The target was a GIY-YIG nuclease family protein from Colwelliaceae, possibly a single domain of it.

Target sequence: MLANMNSEEENKNICIMTHSFFSDVIRIELTDNDPKDYALSLSQSTPGNYSVVFSLECEQASNVVSRIKDYLSNKKYVSEFYQVSPKFVEQLLKRETLRIPVLDLA

Starting nanobody, numbered sequentially along the chain: QVQLVESGGGLVQAGDSLRLSCAASGRTDSIKGSGWFRQAPGKERERVASIRTSDGSTDYADSVKGRFTISRDNAKRTLYLQMNTLKPEDTAVYYCAAAASIVEDYWGQGTQVTVSS

This is the structural model for those sequences.
Amino acid sequence: MLANMNSEEENKNICIMTHSFFSDVIRIELTDNDPKDYALSLSQSTPGNYSVVFSLECEQASNVVSRIKDYLSNKKYVSEFYQVSPKFVEQLLKRETLRIPVLDLA
Amino acid sequence: QVQLVESGGGLVQAGDSLRLSCAASGRTDSIKGSGWFRQAPGKERERVASIRTSDGSTDYADSVKGRFTISRDNAKRTLYLQMNTLKPEDTAVYYCAAAASIVEDYWGQGTQVTVSS
């Protein structure tokens, strides 16, 4: 489920994941679950497995992910999969979260 | 385009061993990795083990680590699951799966493994 019932917990995790069989794509997802647990659950539907290579909890995570996906639109392979390096997206995410005014990251 | 057929299931007693086979046919050269899944009655399907084609690296569910071993014989186009020290909770239909791309995977029809106490 992508949204909380009442939005009282605004922070969500942004997860960048790689698949053990397909090193040329990454998966970008938003979850309120622990990123490693989320990757394990996704791995139950594929003969390989997903690994989290970077995750970030932040306010307005859905807006950050939307902006990132817009920037990456010409690299979209299918659905939530993008043909970009995980390091590039990690750097992009770090930049985009620093642009949130009055950010209180723990 | 790829067909997978499992065999080797059956009824065994707790503590027994069993070896499952998955024969692959068709365009098997496109497969980047393979794995075994299982589904017990009334439960969701779960991943048991996987093996990457490029380097043979493996991964296992915690519930089977140390008891199950995935392997493959490329010459025979066959994937194996060696299951040792079987427990009643291992009772399930076991499926073999293979992936050609992140959105293209193939599944067998399954083989029943029943472990009695």

Every structure and effect reported here came from computational prediction, not from measurement.

## Variant 1: Ile51

In our computational screen, asparagine in place of the binder's Ile51 was predicted to leave binding essentially unchanged. This CDR2 residue only grazed the target's Phe21, both before and after the substitution. With so little contact, exchanging a hydrophobic side chain for a polar one probably mattered little. The starting design remained the parent sequence.

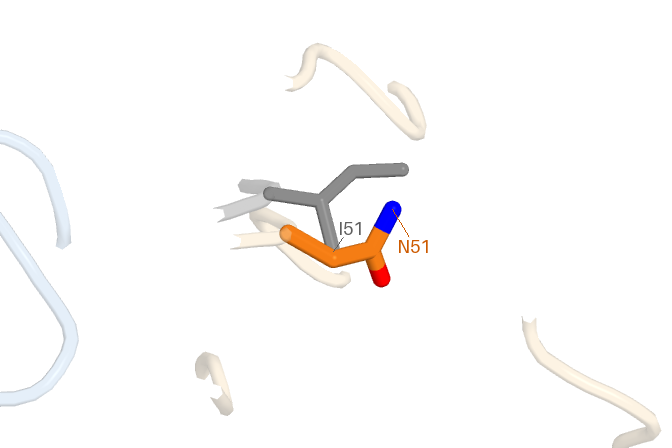
Asparagine in place of Ile51, with the old side chain gray and the new one orange; target residues, blue in these close-ups, are too distant to be drawn here. Dashes in these pictures mark polar contacts in a single prediction; the text follows the consensus of the predictions, so the two can differ.

## Variant 2: Gly33

Aspartate in place of Gly33, in CDR1, rendered the binder far less potent in the prediction. The glycine had lain at the edge of the target's Phe21, and the variant could not be placed reliably on the target. Glycine takes little room and permits unusual backbone angles, so a charged side chain may have crowded the aromatic ring or strained the loop. The substitution was dropped.

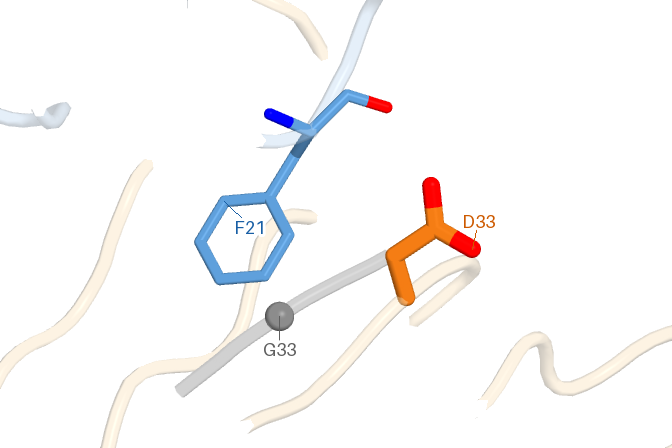
Aspartate in place of Gly33, shown with the target's Phe21.

## Variant 3: Lys32

With methionine in place of Lys32, the variant's affinity was estimated to be lower than that of the parent sequence. Both side chains rested against the target's Phe22 from CDR1, so the contacts did not explain the loss. The positive charge may have contributed something that a neutral chain of similar length could not. Lysine was retained.

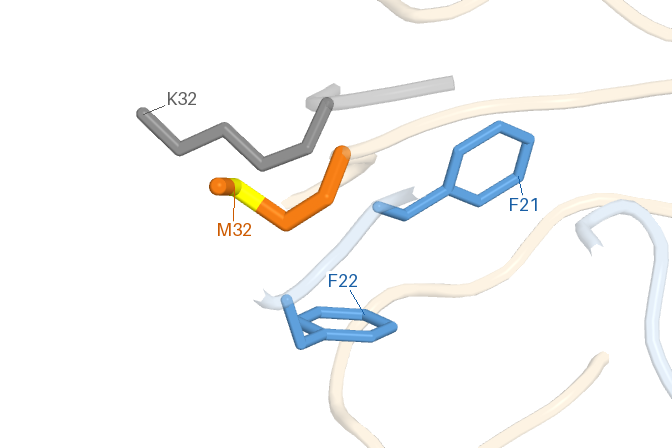
Methionine in place of Lys32, shown with the target's Phe21 and Phe22.

## Variant 4: Ile102

Leucine in place of Ile102, in CDR3, was predicted to weaken binding. Like isoleucine, it lay against the target's His19, Phe22, Tyr77 and Phe81, and the binder's Ser50 even gained a contact with the target's Phe21. The two isomers differ in branching, which could have altered the fit among these rings, but the contacts showed no cause for the decline. The parent sequence was kept.

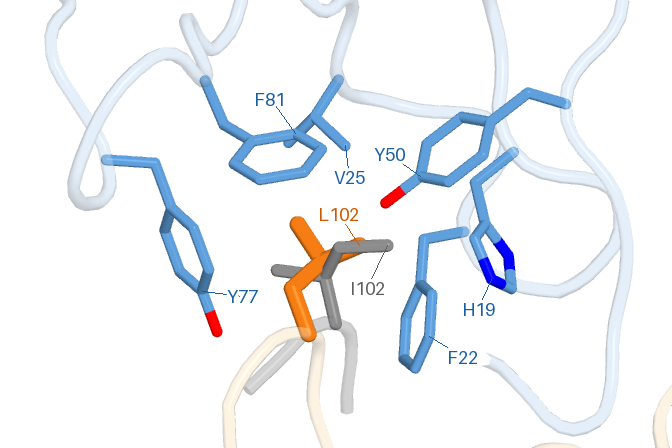
Leucine in place of Ile102, shown with the target's His19, Phe22, Val25, Tyr50, Tyr77 and Phe81.

## Variant 5: Arg52

Tyrosine in place of Arg52 made the modelled binder less potent. The CDR2 arginine had leaned on the target's Phe21 and donated a hydrogen bond to the backbone of the adjacent Ser20. Tyrosine preserved the ring contact but lost the hydrogen bond, perhaps because its rigid side chain could not bring a donor to the right spot. It was not carried forward.

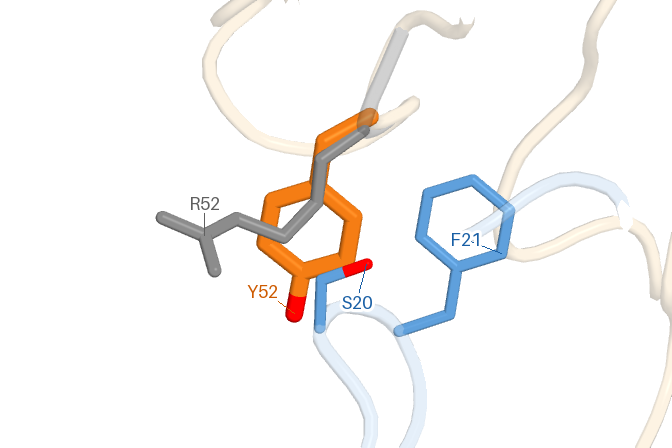
Tyrosine in place of Arg52, shown with the target's Ser20 and Phe21.

## Variant 6: Arg52

With glutamine in place of Arg52, affinity was estimated to be close to that of the parent sequence. Glutamine maintained both the hydrogen bond to the target's Ser20 backbone and the contact with Phe21. In the binder's framework, Arg47 also gained a contact with the target's Pro47 and a hydrogen bond to Asn49. Set beside the tyrosine result, this suggested that a flexible donor mattered more at position 52 than a positive charge. With no net gain, arginine stayed.

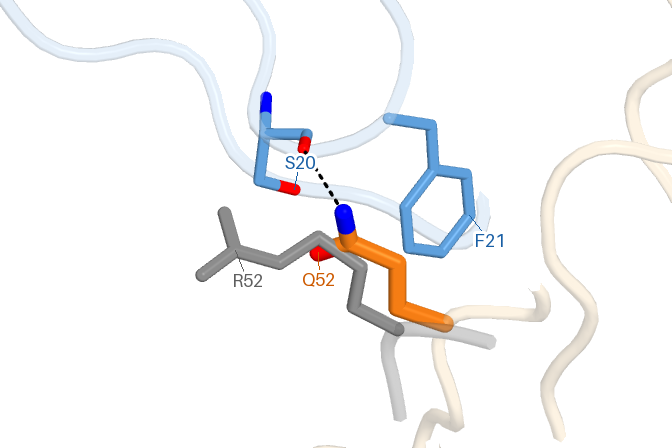
Glutamine in place of Arg52, shown with the target's Ser20 and Phe21.

## Variant 7: Ala99, Ser101 and Val103

In our screen, leucine in place of Ala99, proline in place of Ser101 and phenylalanine in place of Val103 were together predicted to strengthen binding. All three lay in CDR3. Ala99 had met the target's Phe22 and Pro47, and leucine extended that reach to His19 and Phe21. Val103 had touched only the target's Val78, whereas phenylalanine settled among His19, Phe22, Val25, Tyr77 and Phe81. Proline, like the serine before it, merely brushed the target's Phe22 and Tyr77, though it may have stiffened the loop.

The binder's Ile102 gave up His19, Phe22 and Phe81, now covered by Phe103, and instead contacted Val78 and formed a backbone hydrogen bond with Tyr77. Larger hydrophobic side chains plausibly filled this aromatic patch more completely, but no single substitution could be credited. This variant became the parent sequence.

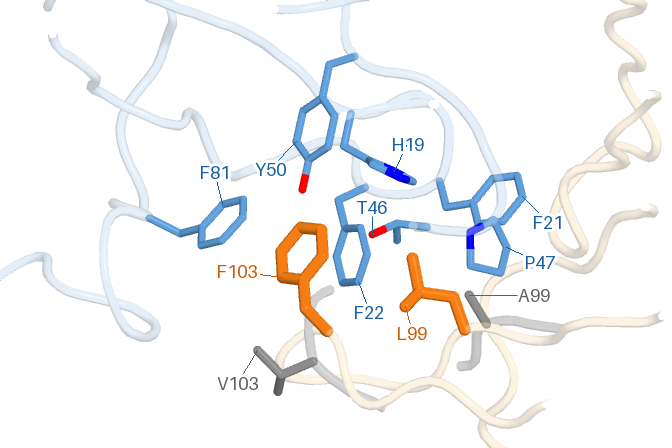
Phenylalanine in place of Val103 and leucine in place of Ala99, shown with target residues including His19, Phe21, Phe22, Pro47 and Phe81.

## Variant 8: Lys32, Arg52 and Ile102

Valine in place of Lys32, leucine in place of Arg52 and glutamine in place of Ile102 rendered the binder less potent, as computed. Each retained the partners seen in the new parent sequence: the target's Phe21 and Phe22 for position 32, Phe21 for position 52, and Tyr77 and Val78 for position 102, backbone hydrogen bond included. The contacts therefore left the result unexplained. Removing two long cationic side chains or setting a polar amide against a hydrophobic surface might have been responsible. None of the substitutions was kept.

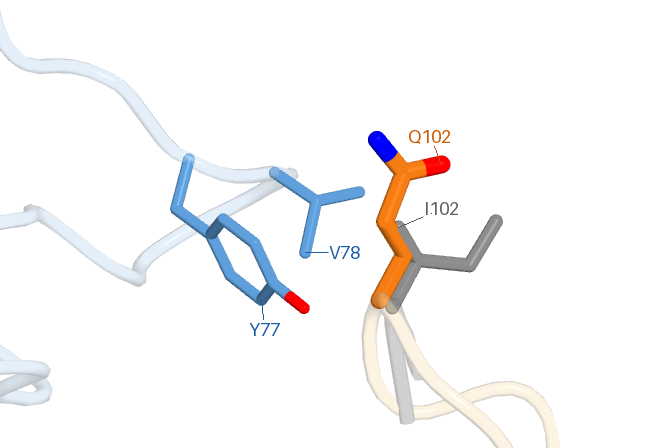
Glutamine in place of Ile102, shown with the target's Tyr77 and Val78.

## Variant 9: Asp105

For glutamate in place of Asp105, the estimated affinity was about that of the parent sequence. The CDR3 aspartate had only skimmed the target's Ser45, at the end of a helix, while the longer glutamate reached Thr46 in the following loop. The charge was conserved, and the added contact was apparently too peripheral to matter. Aspartate was retained.

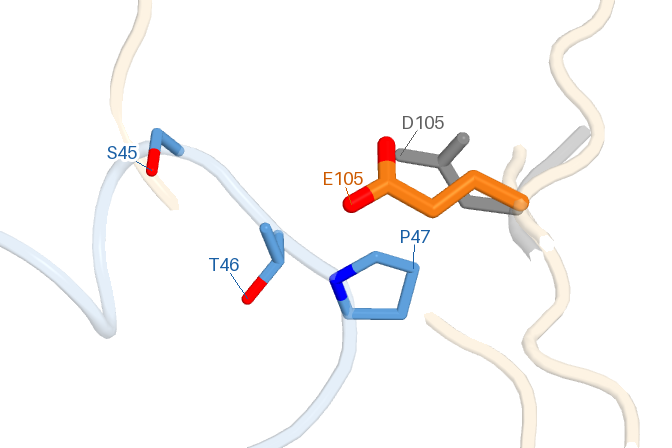
Glutamate in place of Asp105, shown with the target's Ser45, Thr46 and Pro47.

## Variant 10: Ser34

Methionine in place of Ser34 was predicted to weaken binding severely. The small CDR1 serine had been in marginal contact with the target's Phe21 and Pro47, and with methionine no dependable binding arrangement emerged. There was probably no room for a long side chain there, so light contact need not have meant free space. The substitution was discarded.

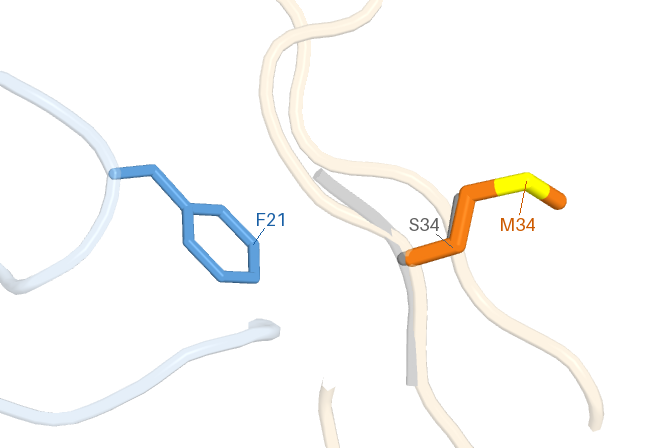
Methionine in place of Ser34, laid onto the parent sequence's pose and shown with the target's Phe21.

## Variant 11: Gly33, Arg52 and Leu99

Arginine in place of Gly33, lysine in place of Arg52 and glutamine in place of Leu99 left the binder far less potent in the model. The position of the variant on the target was uncertain, so its contacts could not be read. In the parent sequence, Gly33 and Arg52 flanked the target's Phe21, and Leu99 lay against His19, Phe21, Phe22 and Pro47. Bulk at position 33 was a plausible cause, given the aspartate result, as was polarity at position 99, but the effects could not be separated. The parent sequence stood.

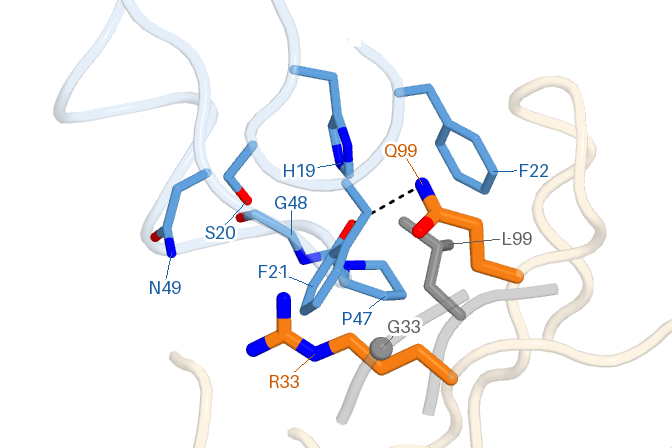
Glutamine in place of Leu99 and arginine in place of Gly33, shown with target residues including His19, Phe21, Phe22 and Pro47.

## Variant 12: Ala98, Leu99 and Pro101

With proline in place of Ala98, arginine in place of Leu99 and glycine in place of Pro101, affinity was estimated to be far below that of the parent sequence. Again, no trustworthy complex was obtained. Ala98 had lightly touched the target's Pro47, and Pro101 its Phe22 and Tyr77, so replacing them may have acted mainly on the shape of CDR3. Arginine meanwhile would have brought a charge to leucine's largely hydrophobic site. Any of these could have contributed, and all were dropped.

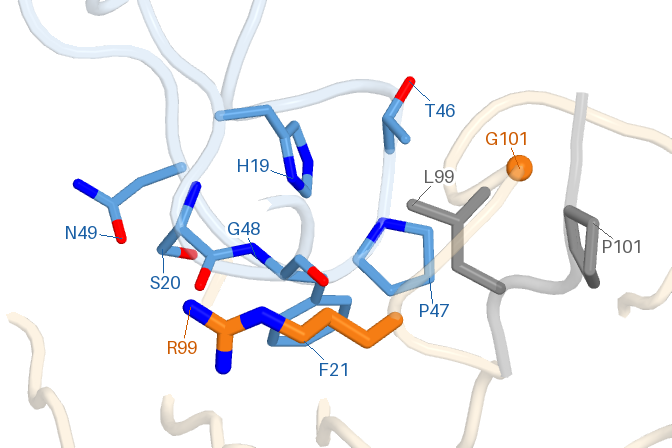
Arginine in place of Leu99 and glycine in place of Pro101, laid onto the parent sequence's pose and shown with target residues including His19, Phe21 and Pro47.

## Variant 13: Arg52, Phe103 and Asp105

In our computational screen, isoleucine in place of Arg52, arginine in place of Phe103 and glutamine in place of Asp105 were predicted to weaken binding greatly. Isoleucine still met the target's Phe21. Arg103 touched only Val78, abandoning the site formed by His19, Phe22, Val25, Tyr77 and Phe81. The binder's Ile102 returned to Phe22 and Phe81, losing Val78 and its backbone hydrogen bond to Tyr77.

Gln105 gained a hydrogen bond to the target's Thr46 and contacts with Thr46 and Pro47, evidently without making up the deficit. Loss of the ring at position 103 seemed the likeliest cause, although it was not tested alone. The variant was set aside.

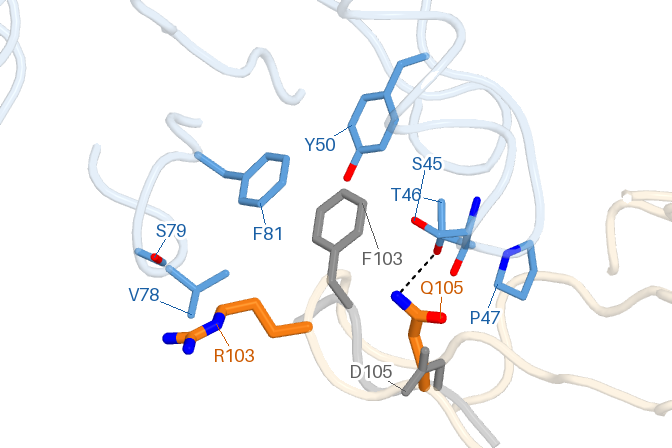
Arginine in place of Phe103 and glutamine in place of Asp105, shown with target residues including Thr46, Pro47, Val78 and Phe81.

## Variant 14: Ala100

Tryptophan in place of Ala100 rendered the binder less potent by prediction. Despite its size, it made no more than alanine's glancing contact with the target's Phe22. Nearby in CDR3, the backbone hydrogen bond to the target's Tyr77 passed from Ile102 to Pro101, and Ile102 lost its hold on Tyr77 and Val78. The indole appeared to have shifted the loop without finding a site of its own. Alanine was kept.

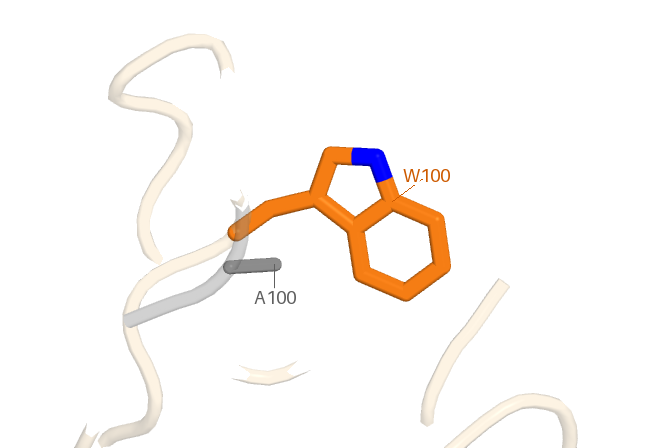
Tryptophan in place of Ala100, with no target residue near enough to be drawn.

## Variant 15: Ile102

With phenylalanine in place of Ile102, the variant's affinity was estimated to be higher than that of the parent sequence. The partners were unchanged: both residues lay against the target's Tyr77 and Val78 and formed a backbone hydrogen bond with Tyr77. The gain thus came without new partners, possibly because a broad, flat ring covered this surface better than a branched aliphatic chain. This variant became the parent sequence.

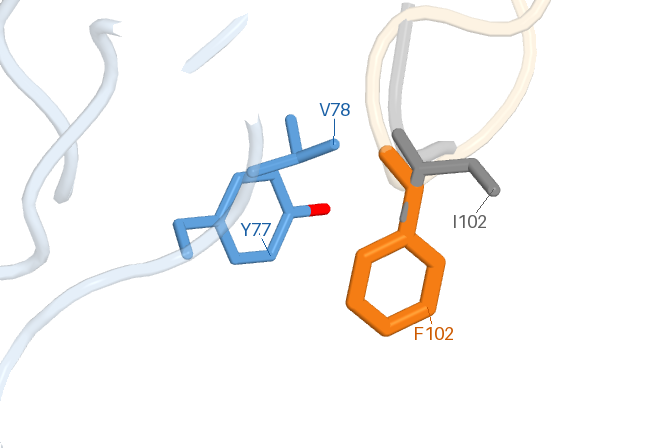
Phenylalanine in place of Ile102, shown with the target's Tyr77 and Val78.

## Variant 16: Asp29, Lys32 and Asp105

Serine in place of Asp29, arginine in place of Lys32 and glutamate in place of Asp105 were predicted to leave binding about the same. Position 29, in CDR1, had no persistent target contact with either side chain. Arg32 kept the positive charge and the contact with the target's Phe22 but lost Phe21, and the binder's Leu99 lost the target's His19. Glu105 formed a hydrogen bond to the target's Thr46, where aspartate had made no lasting contact. These changes may have offset one another or each mattered little. The parent sequence was retained.

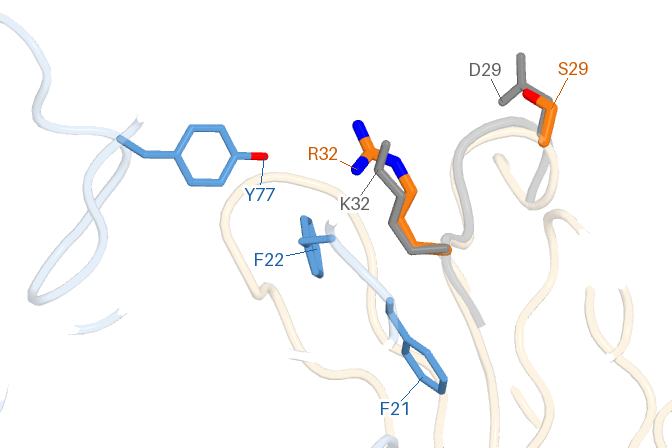
Arginine in place of Lys32 and serine in place of Asp29, shown with the target's Phe21, Phe22 and Tyr77.

## The final design

The best design overall was variant 15, which differed from the start by Leu99, Pro101, Phe102 and Phe103, all in CDR3. It was predicted to bind far better than the starting nanobody, and its interface was modelled with confidence.

Final sequence: QVQLVESGGGLVQAGDSLRLSCAASGRTDSIKGSGWFRQAPGKERERVASIRTSDGSTDYADSVKGRFTISRDNAKRTLYLQMNTLKPEDTAVYYCAALAPFFEDYWGQGTQVTVSS

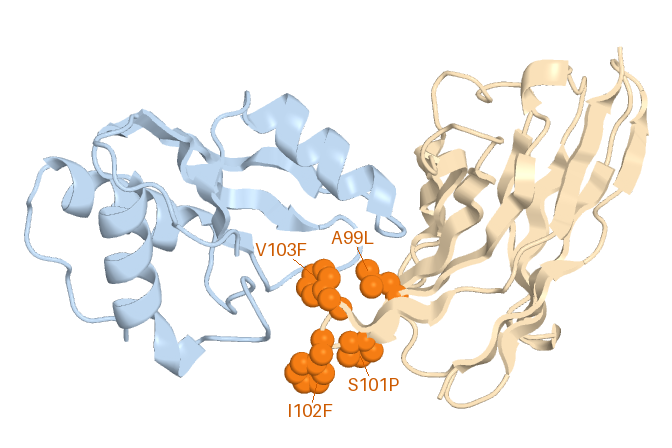
The final complex, with the target pale blue, the binder pale orange and the side chains that differ from the start as orange spheres.

## What the predictions favored

The predictions favored large hydrophobic CDR3 side chains against the target's aromatic, loop-rich surface. The binder's Phe103 occupied the site formed by His19, Phe22, Val25, Tyr77 and Phe81, while Leu99 spanned His19, Phe21, Phe22 and Pro47; their benefit was seen only jointly, together with Pro101. An aromatic ring at position 102, against the target's Tyr77 and Val78, improved predicted binding on its own.

Around this core, the models favored a long cationic side chain at binder position 32, beside the target's Phe21 and Phe22, and a flexible donor such as arginine or glutamine at position 52, able to reach the Ser20 backbone. Untested binder residues completed the interface: Phe37 lay against the target's Ser45, Thr46 and Pro47, Ala97 against Pro47, Arg47 formed hydrogen bonds with Gln44 and Asn49, and Asp59 with Asn49.

The predictions argued against enlarging the binder's Gly33, Ser34 or Ala100, even though each made little contact. Polar or charged residues at positions 99 and 103 also looked best avoided, although they appeared only in combined variants. The substitutions tried at positions 29, 51 and 105 brought no predicted gain, even when they added a hydrogen bond.